The target is a PaaI family thioesterase from Nocardioidaceae.

Target sequence: MTTDRRADVVRAVFDLPLHRSLGLRPVADGDPSAGVELPVSEGTVNPSAVLHGGLVPLLLDVTCFLRLLEDLPEGSHAVTVSTSSSIIAAAREGDVVRCTAQVDRLGRTHAFLSAEVRVGDKVVATGQVVKAVVPG

Starting nanobody (VHH), numbered sequentially along the chain: QVQLVESGGGLVQAGGSLRLSCAASGFTFSLNPMGWYRQAPGKQRELVAAILSSGSADYADFVEGRFTISRGNAKNTVYLQMNSLSVEDTAVYYCATMIIDFYRGIYDYWGQGTQVTVSS

In silico complex, binder last:
């Protein structure tokens, strides 16, 4: 762990064995708030060779966590209150899905985020995440 | 709950070596990063070395190849091998971890520290 706590958190997120096994990577090195990407491959598909729908909640969770880190007050934590998702289109083997998030509102006690999973311009899934903001 | 217990500190002459150990409990050791920090009197706590769950390690510049961090996941223990010690290495050394829970937040845990004293 370095003296930059945010950077340490980001490294630990991508170093988690599950995340490494899925091939999860940041969209932009050095800017984890810009989103994450994940290959649609043998390790991430369902029997129809499309992105396993169970990975959508994971993508939303990680992406929103990383996006909110940029905006959280120093010393604050964020705790997930609710998540929801809609799967809109298939991502097929060979695609790389990209999940990005926006902070719709950061209040004193709650943060509201929306996220999209895309292949290029095609929306594969959307989601919403509500976090409680807890003083550290 | 989470406990980090350092050992292996003591008095050593300049040029000598020490091996610090940190026994961890109360969390899934193999999934979390571990680190060693130090604090000399009147100075701020500073990173010495960190090791990820993958085994990838980083060192502060002042280490200059003299220290090696390692982890034994089977023993829930992180180590710091310190060679070629100098008086400037005198400090309390702390073991630390960061636990990331996407649903509950990010929490840092620290051991109580072990004193390392290097005499000239």
């Amino acid at each position: 762990m370095t003296t930059d706590r945010r950077a340490d958190v980001v490294r630990a997120v991508f170093d988690l064995p599950l995340h490494r096994s899925l091939g999860l990577r940041p969209v932009a090195d050095g800017d984890p708030s810009a989103g994450v990407e994940l290959p649609v491959s043998e390790g991430t598909v369902n029997p129809s060779a499309v992105l396993h729908g169970g990975l959508v909640p994971l993508l939303l969770d990680v992406t929103c966590f990383l996006r909110l880190l940029e905006d959280l007050p120093e010393g604050s934590h964020a705790v997930t209150v609710s998540t929801s998702s809609s799967i809109i289109a298939a991502a097929r083997e060979g695609d790389v899905v990209r999940c990005t998030a926006q902070v719709d509102r950061l209040g004193r006690t709650h943060a509201f985020l929306s996220a999209e999973v895309r292949v290029g311009d095609k929306v594969v899934a959307t989601g919403q995440v509500v976090k409680a903001v807890v003083p550290g | 709950q989470v406990q980090l217990v350092e050992s292996g500190g003591g008095l050593v002459q300049a040029g000598g070596s020490l091996r610090l150990s940190c026994a961890a409990s109360g969390f899934t050791f193999s999934l979390n990063p571990m680190g060693w920090y130090r604090q000399a009197p009147g100075k701020q706590r500073e990173l010495v070395a960190a090791i990820l769950s993958s085994g990838s390690a980083d060192y502060a510049d002042f280490v200059e190849g003299r220290f090696t961090i390692s982890r034994g996941n089977a023993k829930n223990t992180v180590y710091l091998q310190m060679n070629s010690l100098s008086v400037e290495d005198t400090a309390v050394y702390y073991c630390a971890t960061m636990i990331i829970d996407f649903y509950r937040g990010i929490y840092d845990y620290w051991g109580q520290g072990t004193q390392v004293t290097v005499s000239s």

All structures here are modeled, so every effect on binding is a prediction rather than a measurement.

## Design 1: Asp58Asn

Asp58Asn removes a negative charge from CDR2 of the binder, where the aspartate only grazes target Arg11. The calculation has no real preference between the two residues. The asparagine brushes target Met1 and Thr2, and such marginal contacts suggest a peripheral position. The starting nanobody remains the current lead.

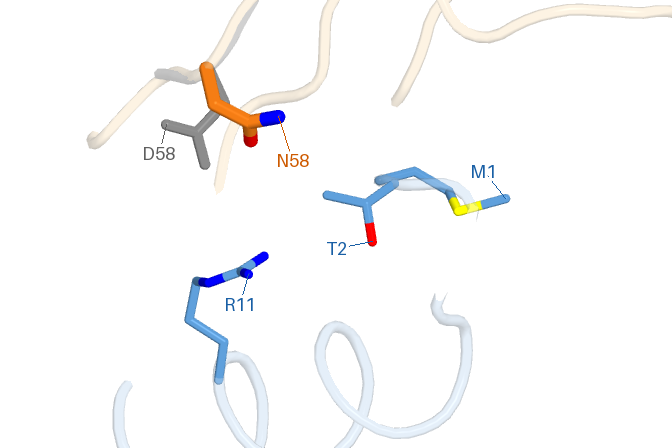
Asp58Asn is shown with the old side chain in gray, the new one in orange, and target Met1, Thr2 and Arg11 in blue. Each close-up shows one of several predicted models, with close polar atoms joined by dashes; the discussion ignores those that don't recur across predictions.

## Design 2: Tyr107His

Tyr107His puts a smaller ring in place of a CDR3 tyrosine that lightly contacts target Arg5 and His77. The mutation is favored by the calculation and enters the current lead. The histidine makes no persistent target contact. Elsewhere, a backbone-to-backbone hydrogen bond with target Thr80 passes from binder Tyr103 to Phe102, which loses contact with target His19. The benefit may therefore be indirect, arising from how the loop settles.

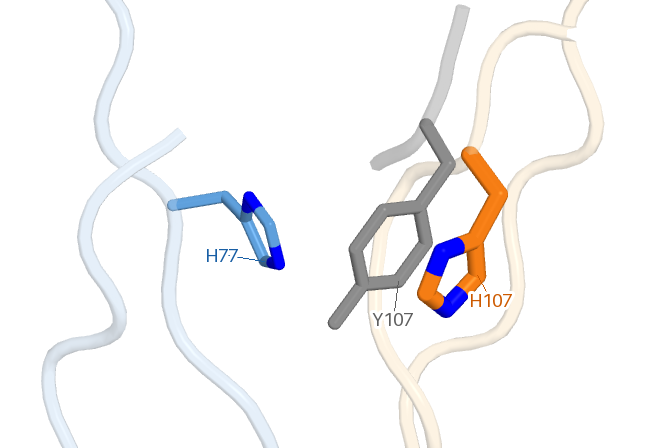
Tyr107His is shown with target His77.

## Design 3: Tyr103Phe

Tyr103Phe deletes the hydroxyl from a CDR3 ring that rests against target Thr80. By the score, this design is inferior to the current lead. Phenylalanine still meets Thr80, which suggests that the polar hydroxyl contributes something beyond the packing of the ring.

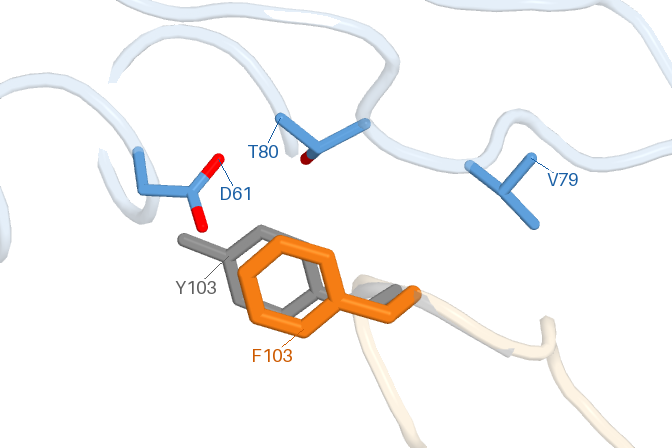
Tyr103Phe is shown with target Asp61, Val79 and Thr80.

## Design 4: Tyr103Val

Tyr103Val exchanges the same tyrosine, lying against target Thr80, for a short branched residue. The mutation is expected to reduce affinity, and tyrosine stays. Valine only skims target Val79 and Thr80. Shorter reach may matter, although the missing hydroxyl is what both replacements share.

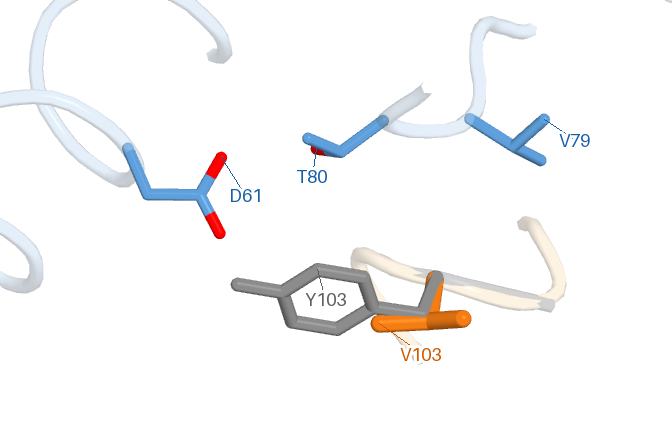
Tyr103Val appears with target Asp61, Val79 and Thr80.

## Design 5: Ile106Arg

Binder Ile106 in CDR3 nestles against target Val9, Phe65 and His77, and Ile106Arg gives it a long, charged side chain. The calculation strongly disfavors this design, leaving the current lead unchanged. No reliable binding pose emerges, so new contacts cannot be assigned. A largely nonpolar patch would probably offer little compensation for stripping water from arginine.

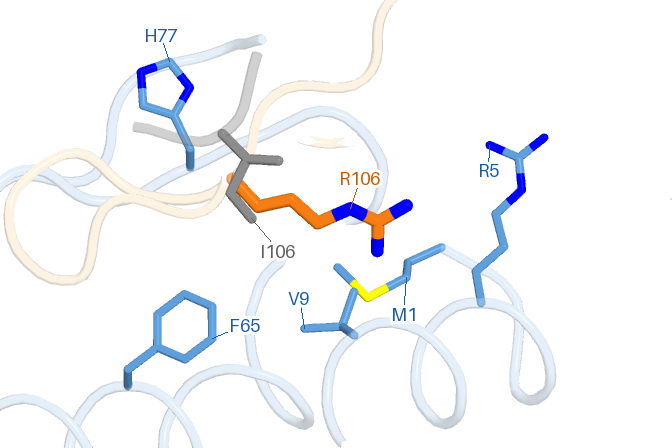
Ile106Arg is shown with target Met1, Arg5, Val9, Phe65 and His77.

## Design 6: Arg104His

Arg104His alters a CDR3 residue in glancing contact with target Val79. The design is comparable to the current lead by the score and is not adopted. Histidine makes only faint contact with target His77 and Val79, so neither side chain appears to contribute much.

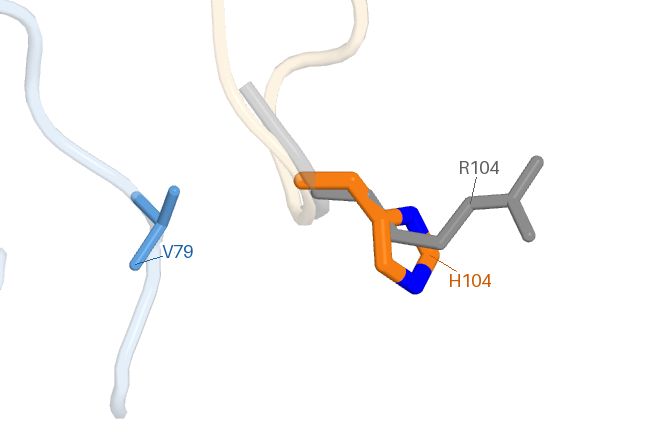
Arg104His appears with target Val79.

## Design 7: Ile100Val

Ile100Val trims one carbon from a CDR3 side chain lying against target Val9 and Val13. It is expected to enhance affinity and joins Tyr107His in the current lead. Valine keeps the Val9 contact and gives up Val13. A compact hydrophobic residue may fit this helical surface more easily, though the contacts alone do not explain the gain.

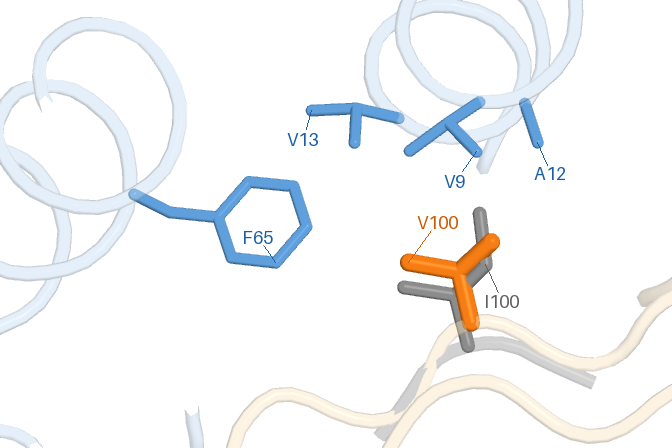
Ile100Val is shown with target Val9, Ala12, Val13 and Phe65.

## Design 8: Leu31Ala

In CDR1, binder Leu31 contacts target Pro17, and Leu31Ala cuts its side chain to a methyl group. The design is superior by the score and becomes the current lead. Alanine still reaches Pro17, so the rest of the leucine seems dispensable. Why its removal helps is not evident from the contacts.

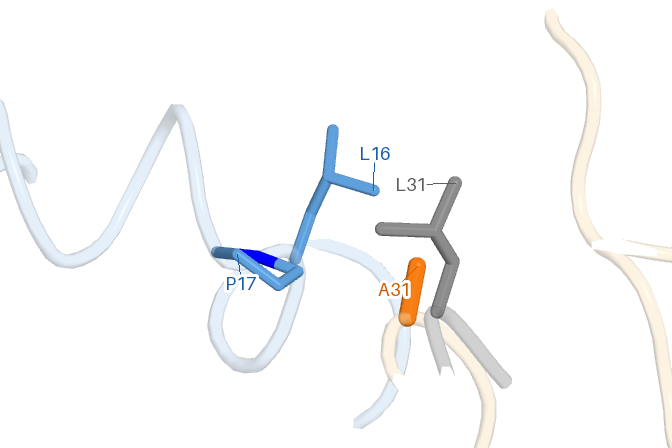
Leu31Ala appears with target Leu16 and Pro17.

## Design 9: Ser54Pro

Ser54Pro replaces a CDR2 serine that hydrogen-bonds through its backbone to target Asp15 and leans against target Arg20. A large reduction in affinity is expected, and the mutation is dropped. Proline holds no lasting contact, while binder Leu52 loses its packing against Asp15 and Ser53 loses its backbone-mediated hydrogen bonds with that residue. Proline has no amide hydrogen to donate and restricts the backbone, which probably unsettles the whole turn.

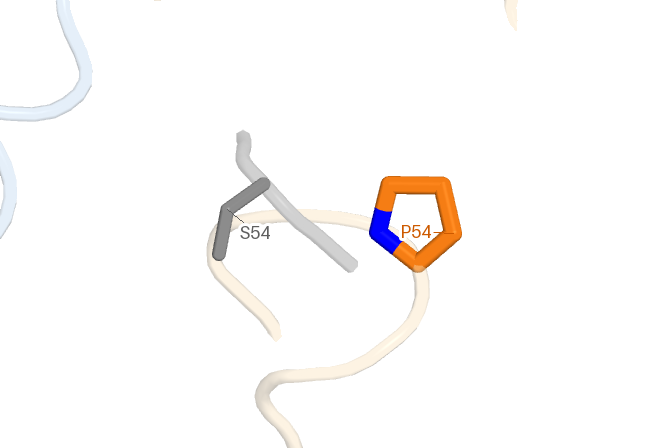
Ser54Pro is shown with the old binder laid onto the new pose and no target residue close enough to draw.

## Design 10: Ser54Trp

Ser54Trp places an indole at the same position, where serine engages target Asp15 and Arg20. This design is far inferior to the current lead by the score. Tryptophan contacts Arg20 and hydrogen-bonds to Asp15, but no longer through its backbone. Its bulk may keep the turn from approaching the carboxylate in the original geometry.

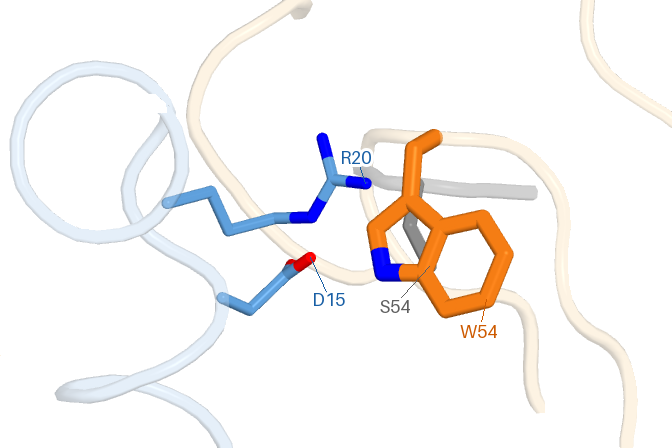
Ser54Trp appears with target Asp15 and Arg20.

## Design 11: Leu52Lys

Leu52Lys introduces a positive charge where a CDR2 leucine sits against target Asp15. The mutation is strongly disfavored by the calculation, and leucine is retained. Lysine still lies against Asp15 but shows no salt bridge. The unchanged contact leaves the result unexplained; one possibility is that the amine loses solvation without gaining a partner.

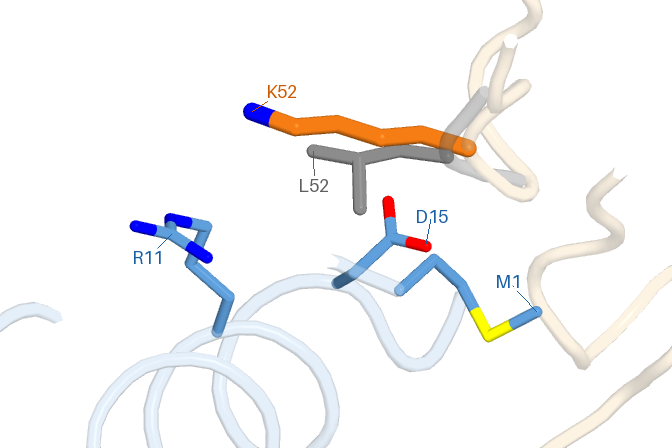
Leu52Lys is shown with target Met1, Arg11 and Asp15.

## Design 12: Ser54Thr

Ser54Thr adds a methyl group to the binder serine that meets target Asp15 and Arg20. The calculation disfavors it, though less severely than proline or tryptophan, and serine stays. Threonine keeps the Arg20 contact, and binder Met98 gains one with target Arg5, but the backbone hydrogen bond to Asp15 disappears. All three replacements lose this bond, making it a plausible common cause.

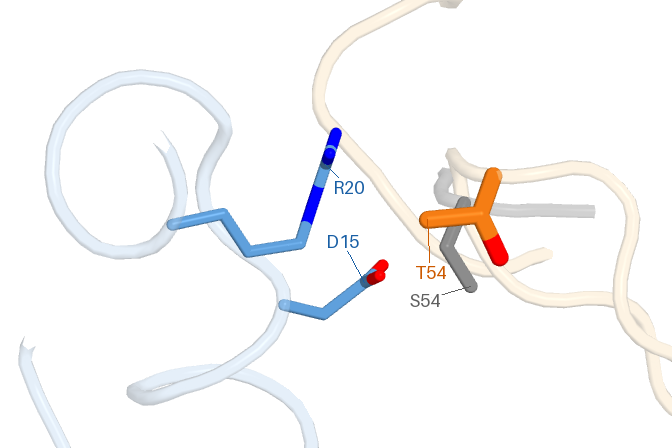
Ser54Thr appears with target Asp15 and Arg20.

## Design 13: Val100Trp

In the current lead, binder Val100 contacts target Val9 and Phe65; Val100Trp greatly enlarges it. The mutation is expected to reduce affinity sharply and is not kept. Tryptophan hydrogen-bonds to the backbone of target Ala12 and presses against Ala12, Val13, Leu16 and His19. However, binder Met98 loses target Asp8, and binder Phe102 loses target Val13. The indole seems to gain its contacts by displacing its neighbors.

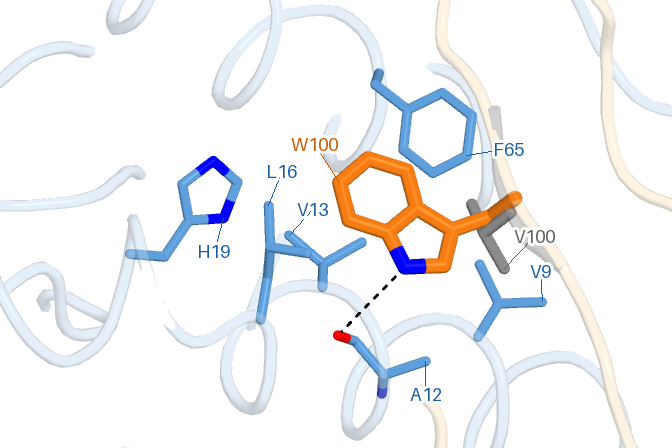
Val100Trp is shown with target Val9, Ala12, Val13, Leu16, His19 and Phe65.

## Design 14: Met98Gln

Met98Gln substitutes a polar amide for a CDR3 methionine that lies along target Asp8 and Val9. By the score the design is much inferior, so the current lead stands. Glutamine only grazes target Arg5, Asp8 and Val9. Because the two side chains are similar in length, the likely loss is methionine's pliable, nonpolar surface.

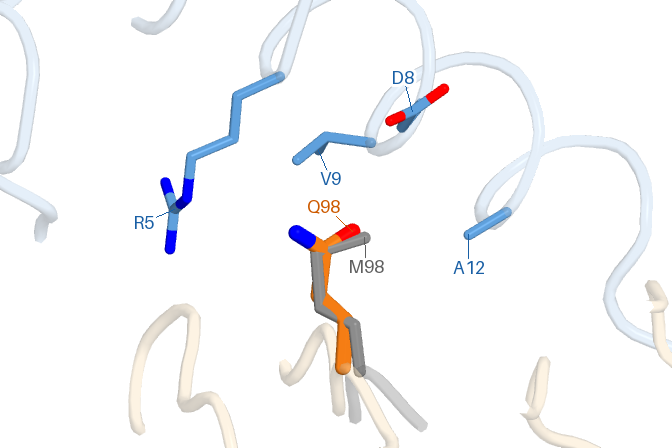
Met98Gln appears with target Arg5, Asp8, Val9 and Ala12.

## Design 15: His107Pro

His107Pro changes a CDR3 residue that has no consistent contact with the target. The calculation heavily disfavors the mutation, and histidine remains. The binder can no longer be placed on the target with confidence. Proline may distort the backbone between binder Ile106 and Asp108, consistent with this position acting through loop shape.

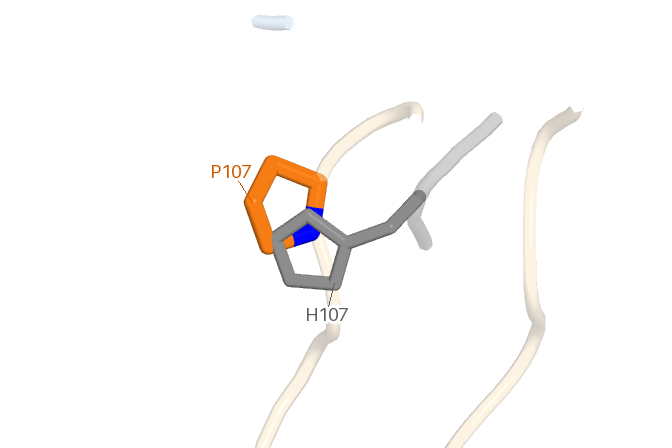
His107Pro is shown with no target residue near enough to draw.

## Design 16: Ala31Arg

Ala31Arg puts a long cationic side chain in place of the CDR1 methyl group that touches target Pro17. Expected affinity falls greatly relative to the current lead. Arginine finds no stable contact, binder Leu47 loses target Thr2, and binder Ser54 loses target Arg20. These scattered losses suggest a shift of the whole binder, and with leucine also inferior to alanine, the site seems to suit a small residue.

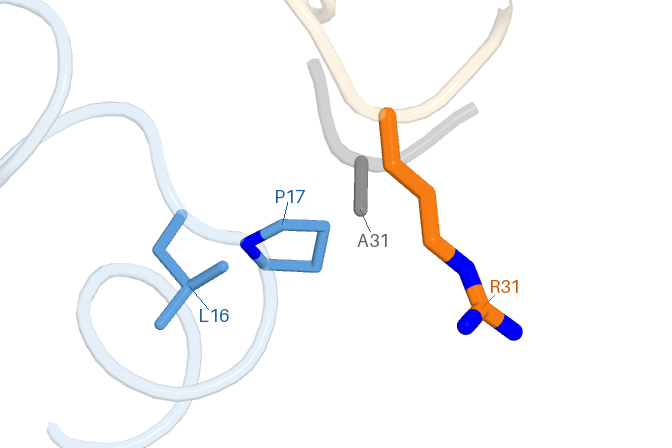
Ala31Arg appears with target Leu16 and Pro17.

## The resulting nanobody

The best design overall is Leu31Ala/Ile100Val/Tyr107His, reached in design 8. It is far superior to the starting nanobody by the score, and its interface is predicted with confidence.

Final sequence: QVQLVESGGGLVQAGGSLRLSCAASGFTFSANPMGWYRQAPGKQRELVAAILSSGSADYADFVEGRFTISRGNAKNTVYLQMNSLSVEDTAVYYCATMIVDFYRGIHDYWGQGTQVTVSS

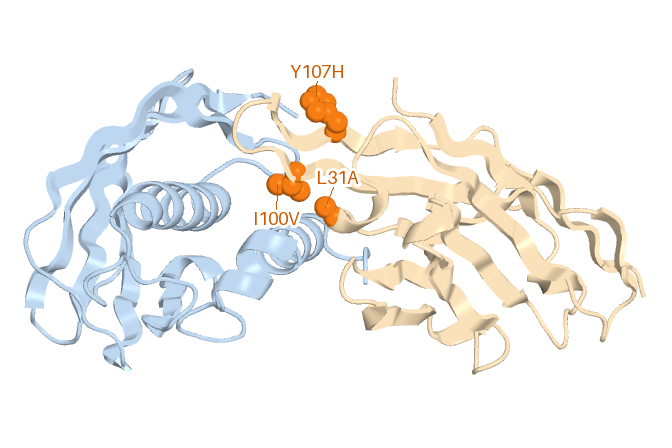
The whole final complex is shown with the target in pale blue, the binder in pale orange and the Leu31Ala/Ile100Val/Tyr107His side chains as orange spheres.

## What the target asks of a binder

The predictions favor a nonpolar CDR3 face against target Val9, Val13, Val62 and Phe65. On the binder this means flexible Met98, compact Val100, aromatic Phe102 and aliphatic Ile106. Polar interactions border that face: binder Phe102 pairs backbones with target Thr80, and binder Asp108 forms a salt bridge with target Arg5, although neither position is tested by mutation. Binder Tyr103 hydrogen-bonds to target Asp61 in the final model, which may explain the preference for its hydroxyl.

Around target Asp15, the predictions favor an intact CDR2 turn, with nonpolar Leu52, hydrogen-bonding Ser53 and a small Ser54 whose backbone can reach the carboxylate. Binder Leu47 and Ala50 cover the target's N terminus, and alanine is the preferred residue tried at binder position 31, opposite target Pro17. Histidine is favored at binder position 107 despite lacking steady contact.

The calculations argue against proline at binder positions 54 and 107, bulk at 31, 54 and 100, and charged or polar replacements at 52, 98 and 106. They favor side chains that fit while preserving their neighbors' interactions, even where a larger residue would touch more of the target.